# Antibody variants against a glyoxalase family protein

The starting design was an antibody Fv set against a glyoxalase/bleomycin resistance/dioxygenase family protein. All structures and binding effects described here were computed, and none was measured.

Target: MHANIARYGIILNSENFDECVAFYRDLFGLRELFKRDEDGFRLTCLEYGDGYLMIEQGGKAKSGIKSPEEGSFKLRFNVEDMAEALAKIRAWGIDAVITKNAWGRTINISDPDGNRVGVRDEAGFALQINA

Starting design: VH: EVQLQESGPSLVKPSQTLSLTCSVTGDSISINALSWIRKFPGNKLEYMGYIAYNGKTKYHPSLKSRISITRDTSKNQHYLQLSSVTTEDTATYYCANEVYPYWGEGTLVTVSA VL: DIVLTQSPATLSVTPGDSVSLSCRASQSVDDLLHWYQQKSHESPRLLIKYASTRESGIPSRFSGSGSGTDFTLSINSVETEDFGMYFCQQLYQYPYTFGGGTKLEIK

Backbone model:
Amino acid sequence: MHANIARYGIILNSENFDECVAFYRDLFGLRELFKRDEDGFRLTCLEYGDGYLMIEQGGKAKSGIKSPEEGSFKLRFNVEDMAEALAKIRAWGIDAVITKNAWGRTINISDPDGNRVGVRDEAGFALQINA
Amino acid sequence: EVQLQESGPSLVKPSQTLSLTCSVTGDSISINALSWIRKFPGNKLEYMGYIAYNGKTKYHPSLKSRISITRDTSKNQHYLQLSSVTTEDTATYYCANEVYPYWGEGTLVTVSA
Amino acid sequence: DIVLTQSPATLSVTPGDSVSLSCRASQSVDDLLHWYQQKSHESPRLLIKYASTRESGIPSRFSGSGSGTDFTLSINSVETEDFGMYFCQQLYQYPYTFGGGTKLEIK
């Protein structure tokens, strides 16, 4: 028996809920699919490529950047234009740089809860998977 | 799209504070994030500083003790204050959008006794 | 601060000539460099973003090239409306400095 996966999804539990929703929705331009508020428990579901990113109240924020031990997952956004992405991230108020690696270009930032977030050049990624 | 308009006095005396307003229309990032740039006599441009969408500011190090960039998002206005001006602060002052560089028309401010 | 050195300071040309303007950075700025035109009594106008991408509405006679420390703005067949000042700006590292400019003037 095989389950045909129709859609992938990520649930992010966020203490700074409104700030995290704004970060993902507005900085990355993610379409809002739906939201709920049931007895003070809130969630917002955003489009994330062919899947979804659902932000739910909960979790624990850190004022700095969380380590891999504090949060094993790192969200990544592959983009066509790294310089444009950098400009938008900086206009948001995040000091960021493009890091050049042998395999491609990255920008490493954190969300308002301190969760690690990466931006990656799609062209470099496409070369990796076709190599 | 994004429209930027500087306003304020055209003449300021030495030791006073230069105060300018930038009125902005456009998308939410453009409205909330803005830079100030000035052009001296002789065509030299200086990036003075900016305010980001999240309210953080950055200032040119040479101006840090004298400059303040603030905003009122309910009025779609940004403000530049430059204290203790001298004649060397005579310039055309521009507000600009950092992401889609749109420049205002600029306003000439002359610092003269 | 990253210093941008533009050369020449002045270019005197006849309409129809093709020209190249240089911008050299004191350290690598990758491709994070903009080119602006400023005519008398006007605000700067973005021509080329990120070293080589022409801004919407800019004539195809304008082009940009280079990366790292050496950048070039090229104008094929200069037109009379092209005379004015040209500036480069780096967006690699704060503060986002400008070059000293090149004046393009009629010979």

Numbering runs sequentially along each chain, without an antibody scheme.

The Fv sat over the target helix spanning Ala83 to Trp92. In CDR-H2, heavy Tyr53 and Asn54 made backbone hydrogen bonds with target Ala91 and Trp92, and heavy Lys58 paired with target Asp95. Heavy Ala33 and Val99 rested on target Ala91 and Lys88.

Light Leu32 and Tyr50 covered target Ala83, with the tyrosine also reaching target Glu84. The backbones of light Leu91 and Tyr92 hydrogen-bonded to target Arg90, while light Asp30 and Asp31 formed salt bridges with target Lys100 and Arg105.

## 1. Heavy A52W / light Y50F

The binder with heavy A52W / light Y50F was expected to bind far less avidly than the starting design, which remained the running best. Heavy Ala52 had grazed target Arg90 through Gly93, and light Tyr50 had lain against target Ala83 and Glu84. The candidate could not be placed reliably. Tryptophan may have crowded a tight space, though its effect was not separated from the loss of the tyrosine hydroxyl.

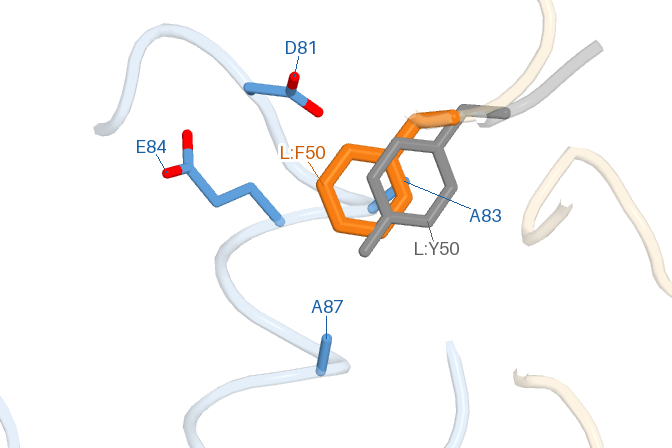
Light Y50F near target Asp81, Ala83, Glu84 and Ala87, with the old side chain gray, the new one orange and target residues blue. In every panel, a dashed line is a polar contact in that particular model; the description keeps to bonds found in a majority of the models.

## 2. Heavy Y53I

In the model, the heavy Y53I variant seemed to bind more strongly than the running best, and it was carried forward. Isoleucine kept the backbone bond to target Ala91 and the contact with target Trp92, and added packing against that alanine. Heavy Ile29 also settled onto target Asp26 and Trp92. A compact hydrophobic side chain probably fitted the helix end more closely than the ring had.

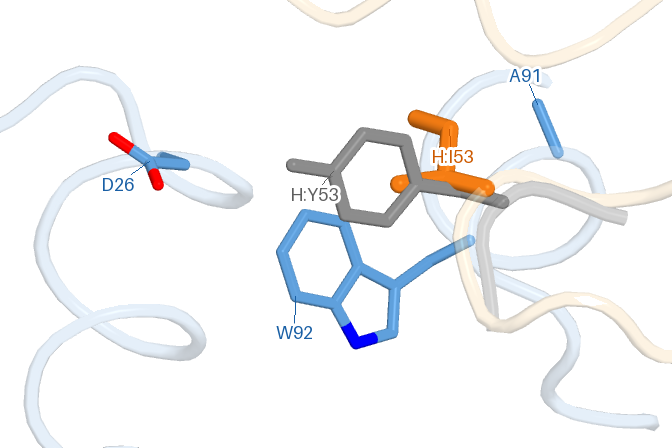
Heavy Y53I with target Asp26, Ala91 and Trp92.

## 3. Heavy I29E / light Y96N

As a result of heavy I29E / light Y96N, predicted affinity was neither appreciably gained nor lost, and the running best stayed. Heavy Glu29 gave up the packing on target Asp26 and Trp92, and light Asn96 lost a faint contact with target Arg90. Neither contact appeared essential in this combination.

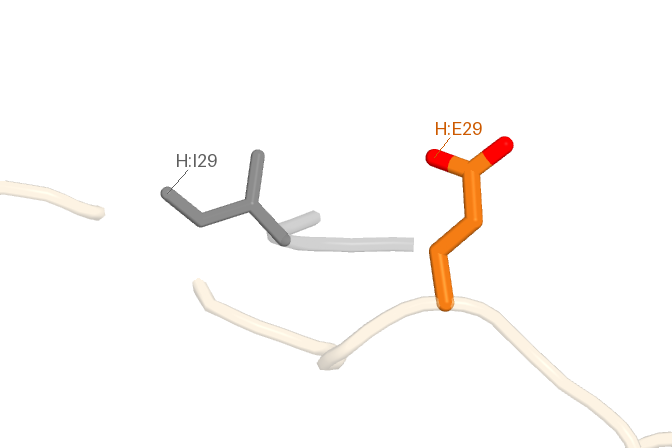
Heavy I29E, with the old binder laid onto the new pose and no target residue near enough to draw.

## 4. Heavy Y100P / light Y50V

According to the prediction, heavy Y100P / light Y50V made the binder about as good at holding the target as before, and it was not kept. Light Val50 still covered target Ala83 but lacked the hydrogen bond that tyrosine made to its backbone in the running best. Heavy Pro100 lost only a glancing contact with target Lys88. The retained packing may have sufficed here.

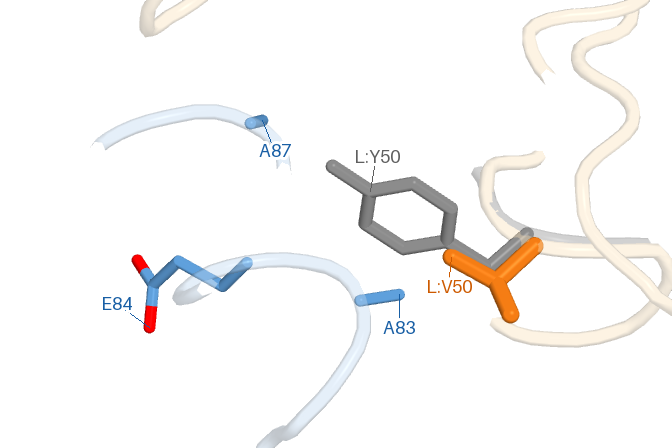
Light Y50V with target Ala83, Glu84 and Ala87.

## 5. Heavy Y100L / light L32V

Predicted affinity after heavy Y100L / light L32V was greatly reduced, and both changes were dropped. Heavy Leu100 no longer brushed target Lys88, and light Val32 lost leucine's contact with target Ala83. The previous candidate had tolerated the first of these losses, so suspicion fell on valine, which is one carbon shorter than leucine.

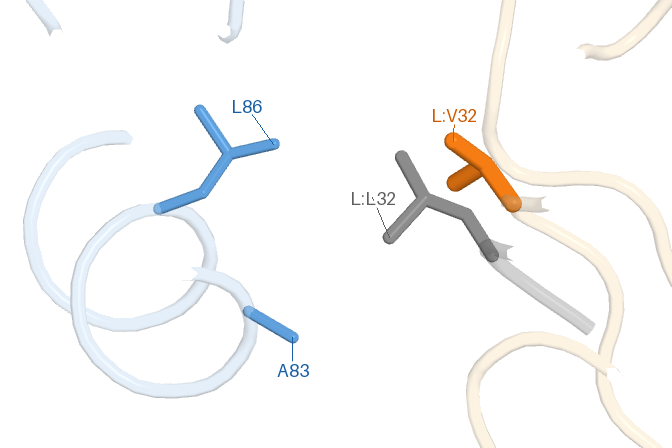
Light L32V with target Ala83 and Leu86.

## 6. Heavy K56Q / light L32V

The binder with heavy K56Q / light L32V was expected to bind far less avidly than the running best. Heavy Gln56 skimmed target Gly93 as lysine had, while light Val32 again missed target Ala83. Heavy Ile29 and Asn54 also lost their packing around target Trp92. Two large losses sharing light L32V suggested that this position needed reach, although the change was never tried alone.

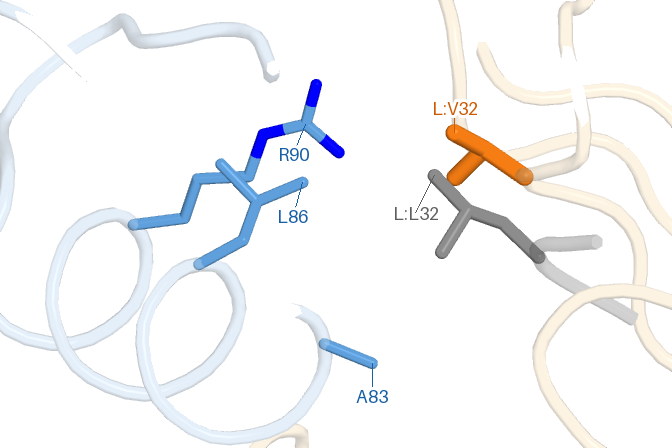
Light L32V with target Ala83, Leu86 and Arg90.

## 7. Light Y92Q

The light Y92Q variant seemed, as modelled, to bind less strongly than the running best. Glutamine preserved the backbone hydrogen bond to target Arg90, so the contacts did not explain the decline.

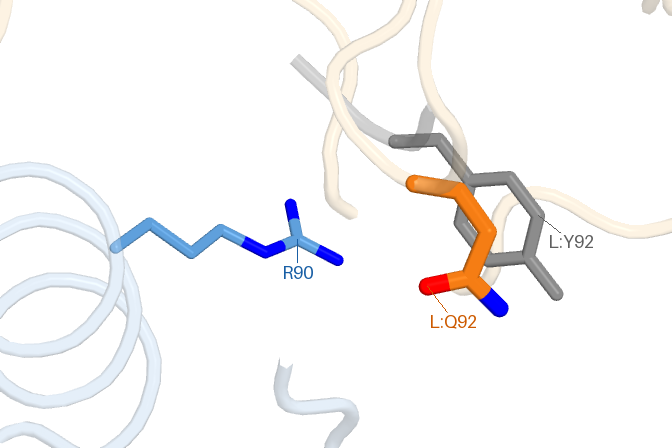
Light Y92Q with target Arg90.

## 8. Heavy A52Y/Y100K

As a result of heavy A52Y/Y100K, much predicted affinity was lost. The old residues had made only marginal contacts, heavy Ala52 with target Arg90 through Gly93 and heavy Tyr100 with target Lys88, yet no dependable binding arrangement emerged. Both candidates with a large aromatic at heavy position 52 had ended this way, suggesting too little room at the helix end.

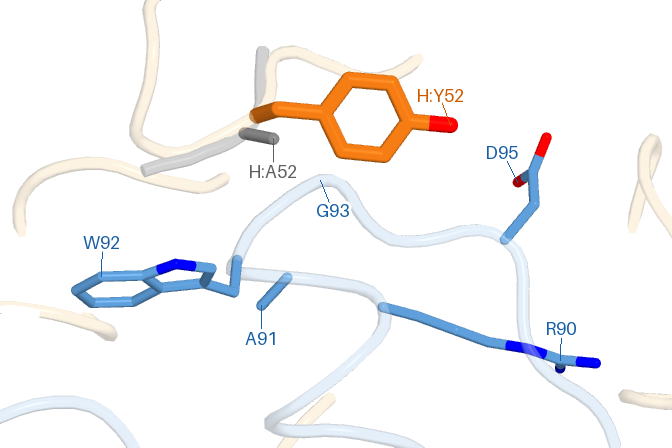
Heavy A52Y with target Arg90, Ala91, Trp92, Gly93 and Asp95.

## 9. Heavy I53T / light L32F

According to the prediction, heavy I53T / light L32F made the binder worse at holding the target. Heavy Thr53 traded packing on target Ala91 for an extra hydrogen bond to its backbone, and heavy Ile29 left target Asp26 and Trp92. Light Phe32 extended beyond target Ala83 to Leu86 and Ile98. The added contacts may not have repaid the lost hydrophobic fit, but either change could have been responsible.

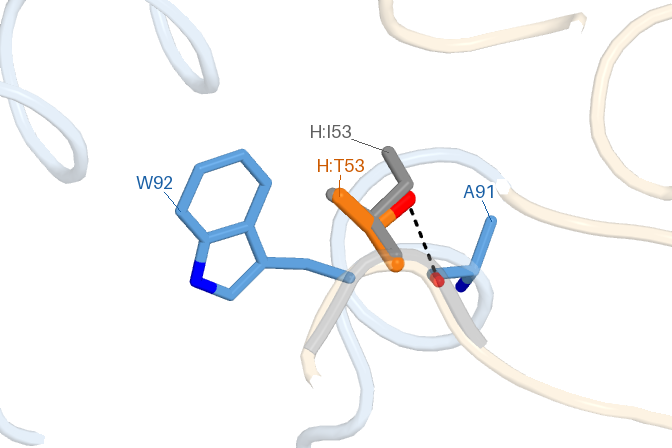
Heavy I53T with target Ala91 and Trp92.

## 10. Heavy I29L / light Y96G

Computed affinity after heavy I29L / light Y96G was sharply reduced. Heavy Leu29 met target Asp26 and Trp92 as isoleucine had, and light Gly96 lost only a slight touch on target Arg90, too little to explain the result. Since asparagine had been tolerated at light position 96, glycine's flexibility may have unsettled CDR-L3.

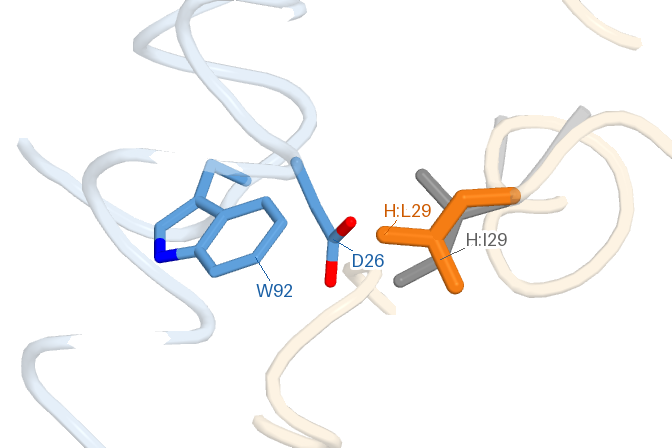
Heavy I29L with target Asp26 and Trp92.

## 11. Heavy K56R / light T53R

The binder with heavy K56R / light T53R was expected to bind more avidly, and it became the running best. Heavy Arg56 hydrogen-bonded to the backbone of target Gly93, which lysine had only grazed. Light Arg53 formed a salt bridge with target Asp81 where threonine had made no lasting contact, and light Lys49 paired with target Glu84. Long, positive side chains plausibly suited this acidic patch, though the two changes shared the credit.

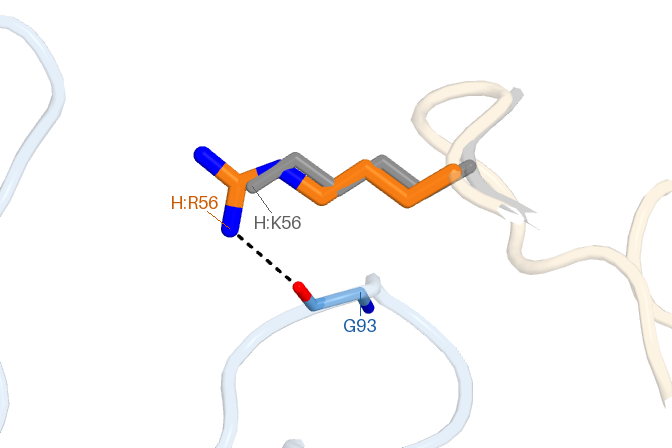
Heavy K56R with target Gly93.

## 12. Light R53Y

In the model, the light R53Y variant seemed to bind less strongly than the running best, so arginine stayed. Tyrosine found no stable contact, and the bridge to target Asp81 disappeared. Light Lys49 and Tyr50 also let go of target Glu84. This single change supported a role for positive charge at light position 53.

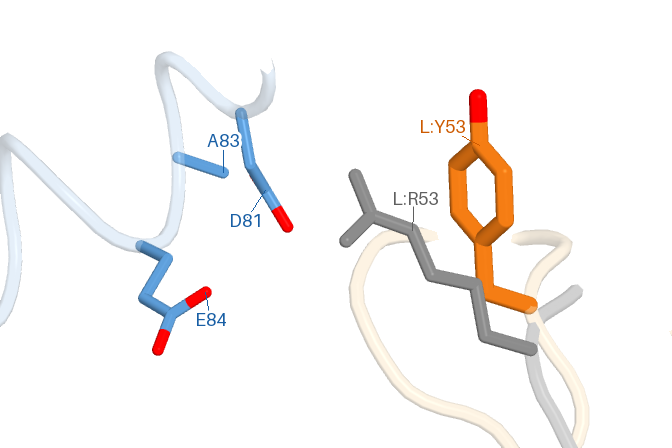
Light R53Y with target Asp81, Ala83 and Glu84.

## 13. Heavy N54T/K58N

Heavy N54T/K58N brought no clear gain or loss of predicted affinity and was not kept. Heavy Thr54 preserved the hydrogen bonds and packing with target Trp92 but left target Gly93. Heavy Asn58 lost the salt bridge to target Asp95, while light Tyr96 gained a hydrogen bond to target Arg90. These shifts may have offset one another.

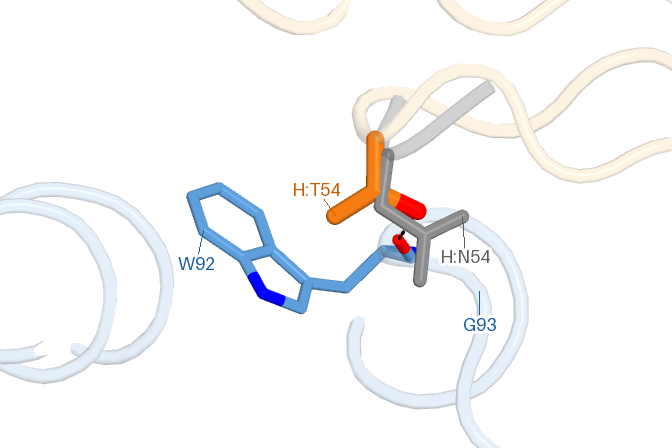
Heavy N54T with target Trp92 and Gly93.

## 14. Light Y50M

According to the prediction, light Y50M made the binder worse at holding the target. Methionine covered target Ala83 but not Glu84. Light Lys49 switched from target Glu84 to Asp81, and light Tyr92 lost its backbone bond to target Arg90. New links from heavy Tyr100 to target Glu84 and light Asp31 to target Arg105 apparently did not compensate. Valine had been tolerated here in an earlier pairing, so the rearrangement may have mattered more than the missing ring.

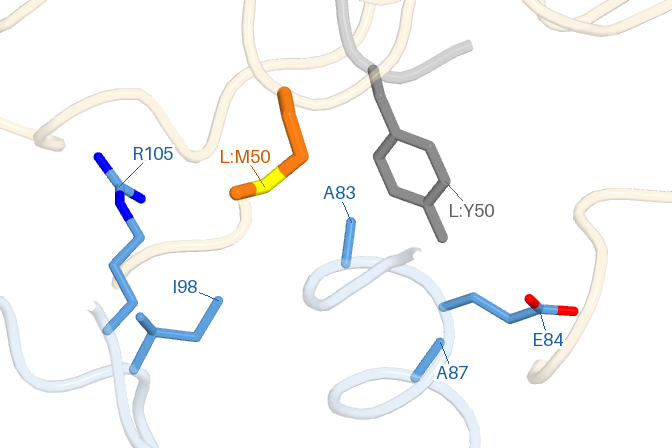
Light Y50M with target Ala83, Glu84, Ala87, Ile98 and Arg105.

## 15. Light K49I/Y92L

Predicted affinity after light K49I/Y92L was reduced. Light Ile49, in the framework, could not replace lysine's salt bridge to target Glu84, and light Tyr50 lost that residue too. Light Leu92 kept the backbone bond to target Arg90. The missing charge was a plausible cause, but replacing light Tyr92 had already carried a cost in candidate 7.

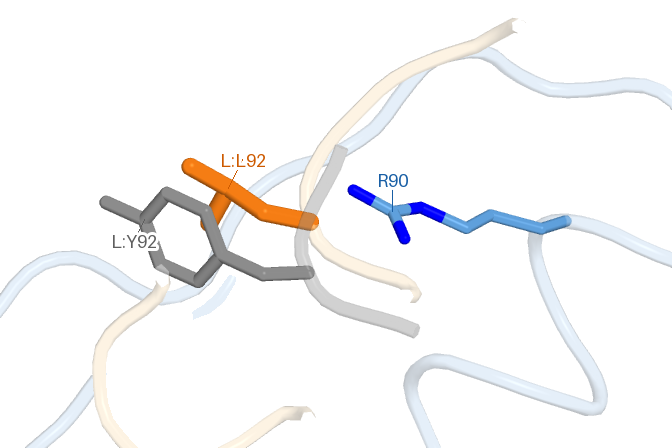
Light Y92L with target Arg90.

## 16. Heavy I29W/I53V

The binder with heavy I29W/I53V was expected to bind about as avidly as the running best, which stayed. Heavy Trp29 retained target Asp26 and Trp92, reached target Leu27 and Lys88, and hydrogen-bonded to the aspartate's backbone. Heavy Val53 kept its backbone bond to target Ala91 but stopped packing against it. Either gain and loss cancelled, or neither mattered much.

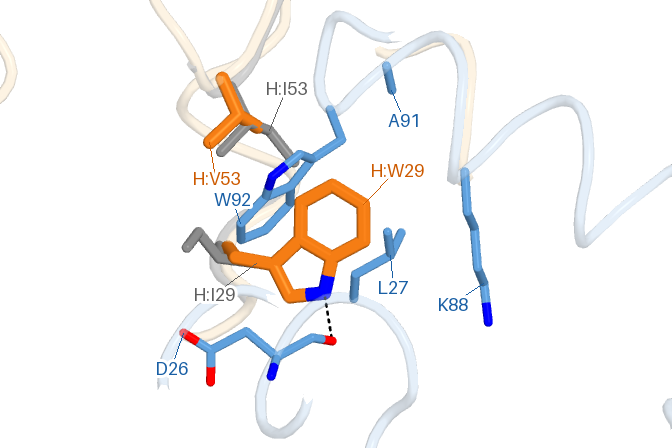
Heavy I29W/I53V with target Asp26, Leu27, Lys88, Ala91 and Trp92.

## 17. Heavy N54T / light Y94R

The heavy N54T / light Y94R variant seemed, as modelled, to bind more strongly than the running best, and both changes were kept. Heavy Thr54 again held target Trp92 and released target Gly93. Light Arg94 just reached target Arg90, whereas tyrosine had made no persistent contact, and heavy Tyr50 gained a hydrogen bond to the backbone of target Arg90. That bond may have helped, but neither change was tested alone.

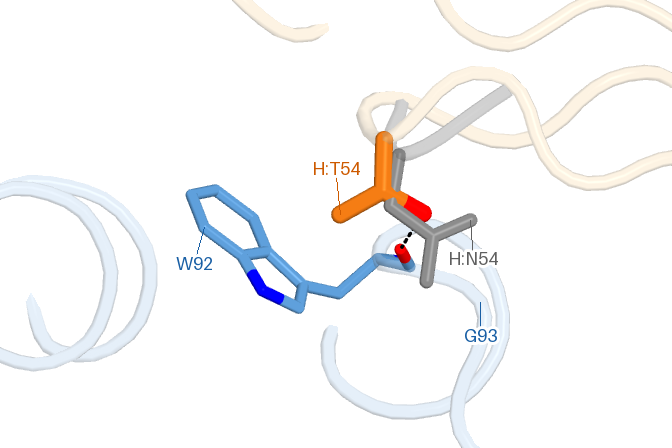
Heavy N54T beside target Trp92 and Gly93.

## The final design

Candidate 17 was the best overall and was predicted to bind far better than the start. It carried heavy Y53I/N54T/K56R and light T53R/Y94R.

Final design: VH: EVQLQESGPSLVKPSQTLSLTCSVTGDSISINALSWIRKFPGNKLEYMGYIAITGRTKYHPSLKSRISITRDTSKNQHYLQLSSVTTEDTATYYCANEVYPYWGEGTLVTVSA VL: DIVLTQSPATLSVTPGDSVSLSCRASQSVDDLLHWYQQKSHESPRLLIKYASRRESGIPSRFSGSGSGTDFTLSINSVETEDFGMYFCQQLYQRPYTFGGGTKLEIK

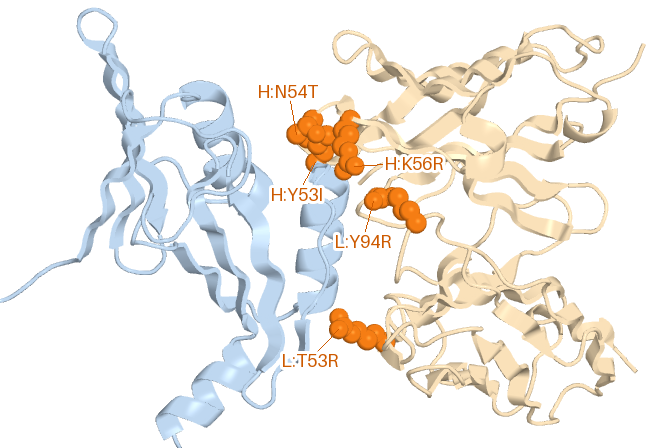
The whole final complex, with the target pale blue, the binder pale orange and side chains that differ from the start as orange spheres.

## What this target wants from a binder

The predictions favored a close fit of CDR-H2 to the helix end, with backbone bonds to target Ala91 and Trp92. The preferred heavy residues were a small Ala52, a compact hydrophobic Ile53, and a small hydrogen-bonding threonine or asparagine at position 54. Target Arg90 was held by heavy Tyr50 and the backbones of light Leu91 and Tyr92, with light Arg94 nearby. Light Leu32 and Tyr50 were favored near target Ala83, although the leucine's contact was not evident in the final model.

Around this core, the predictions favored complementary charges: light Arg53 and Lys49 facing target Asp81 and Glu84, heavy Arg56 and the apparently more dispensable Lys58 facing target Asp95, and light Asp30 facing target Lys100. Heavy position 29 seemed permissive.

They disfavored light Y92Q, R53Y and Y50M individually. The largest predicted losses, all from paired changes, argued against bulky aromatics at heavy position 52, a shorter side chain at light position 32 and, less certainly, glycine at light position 96.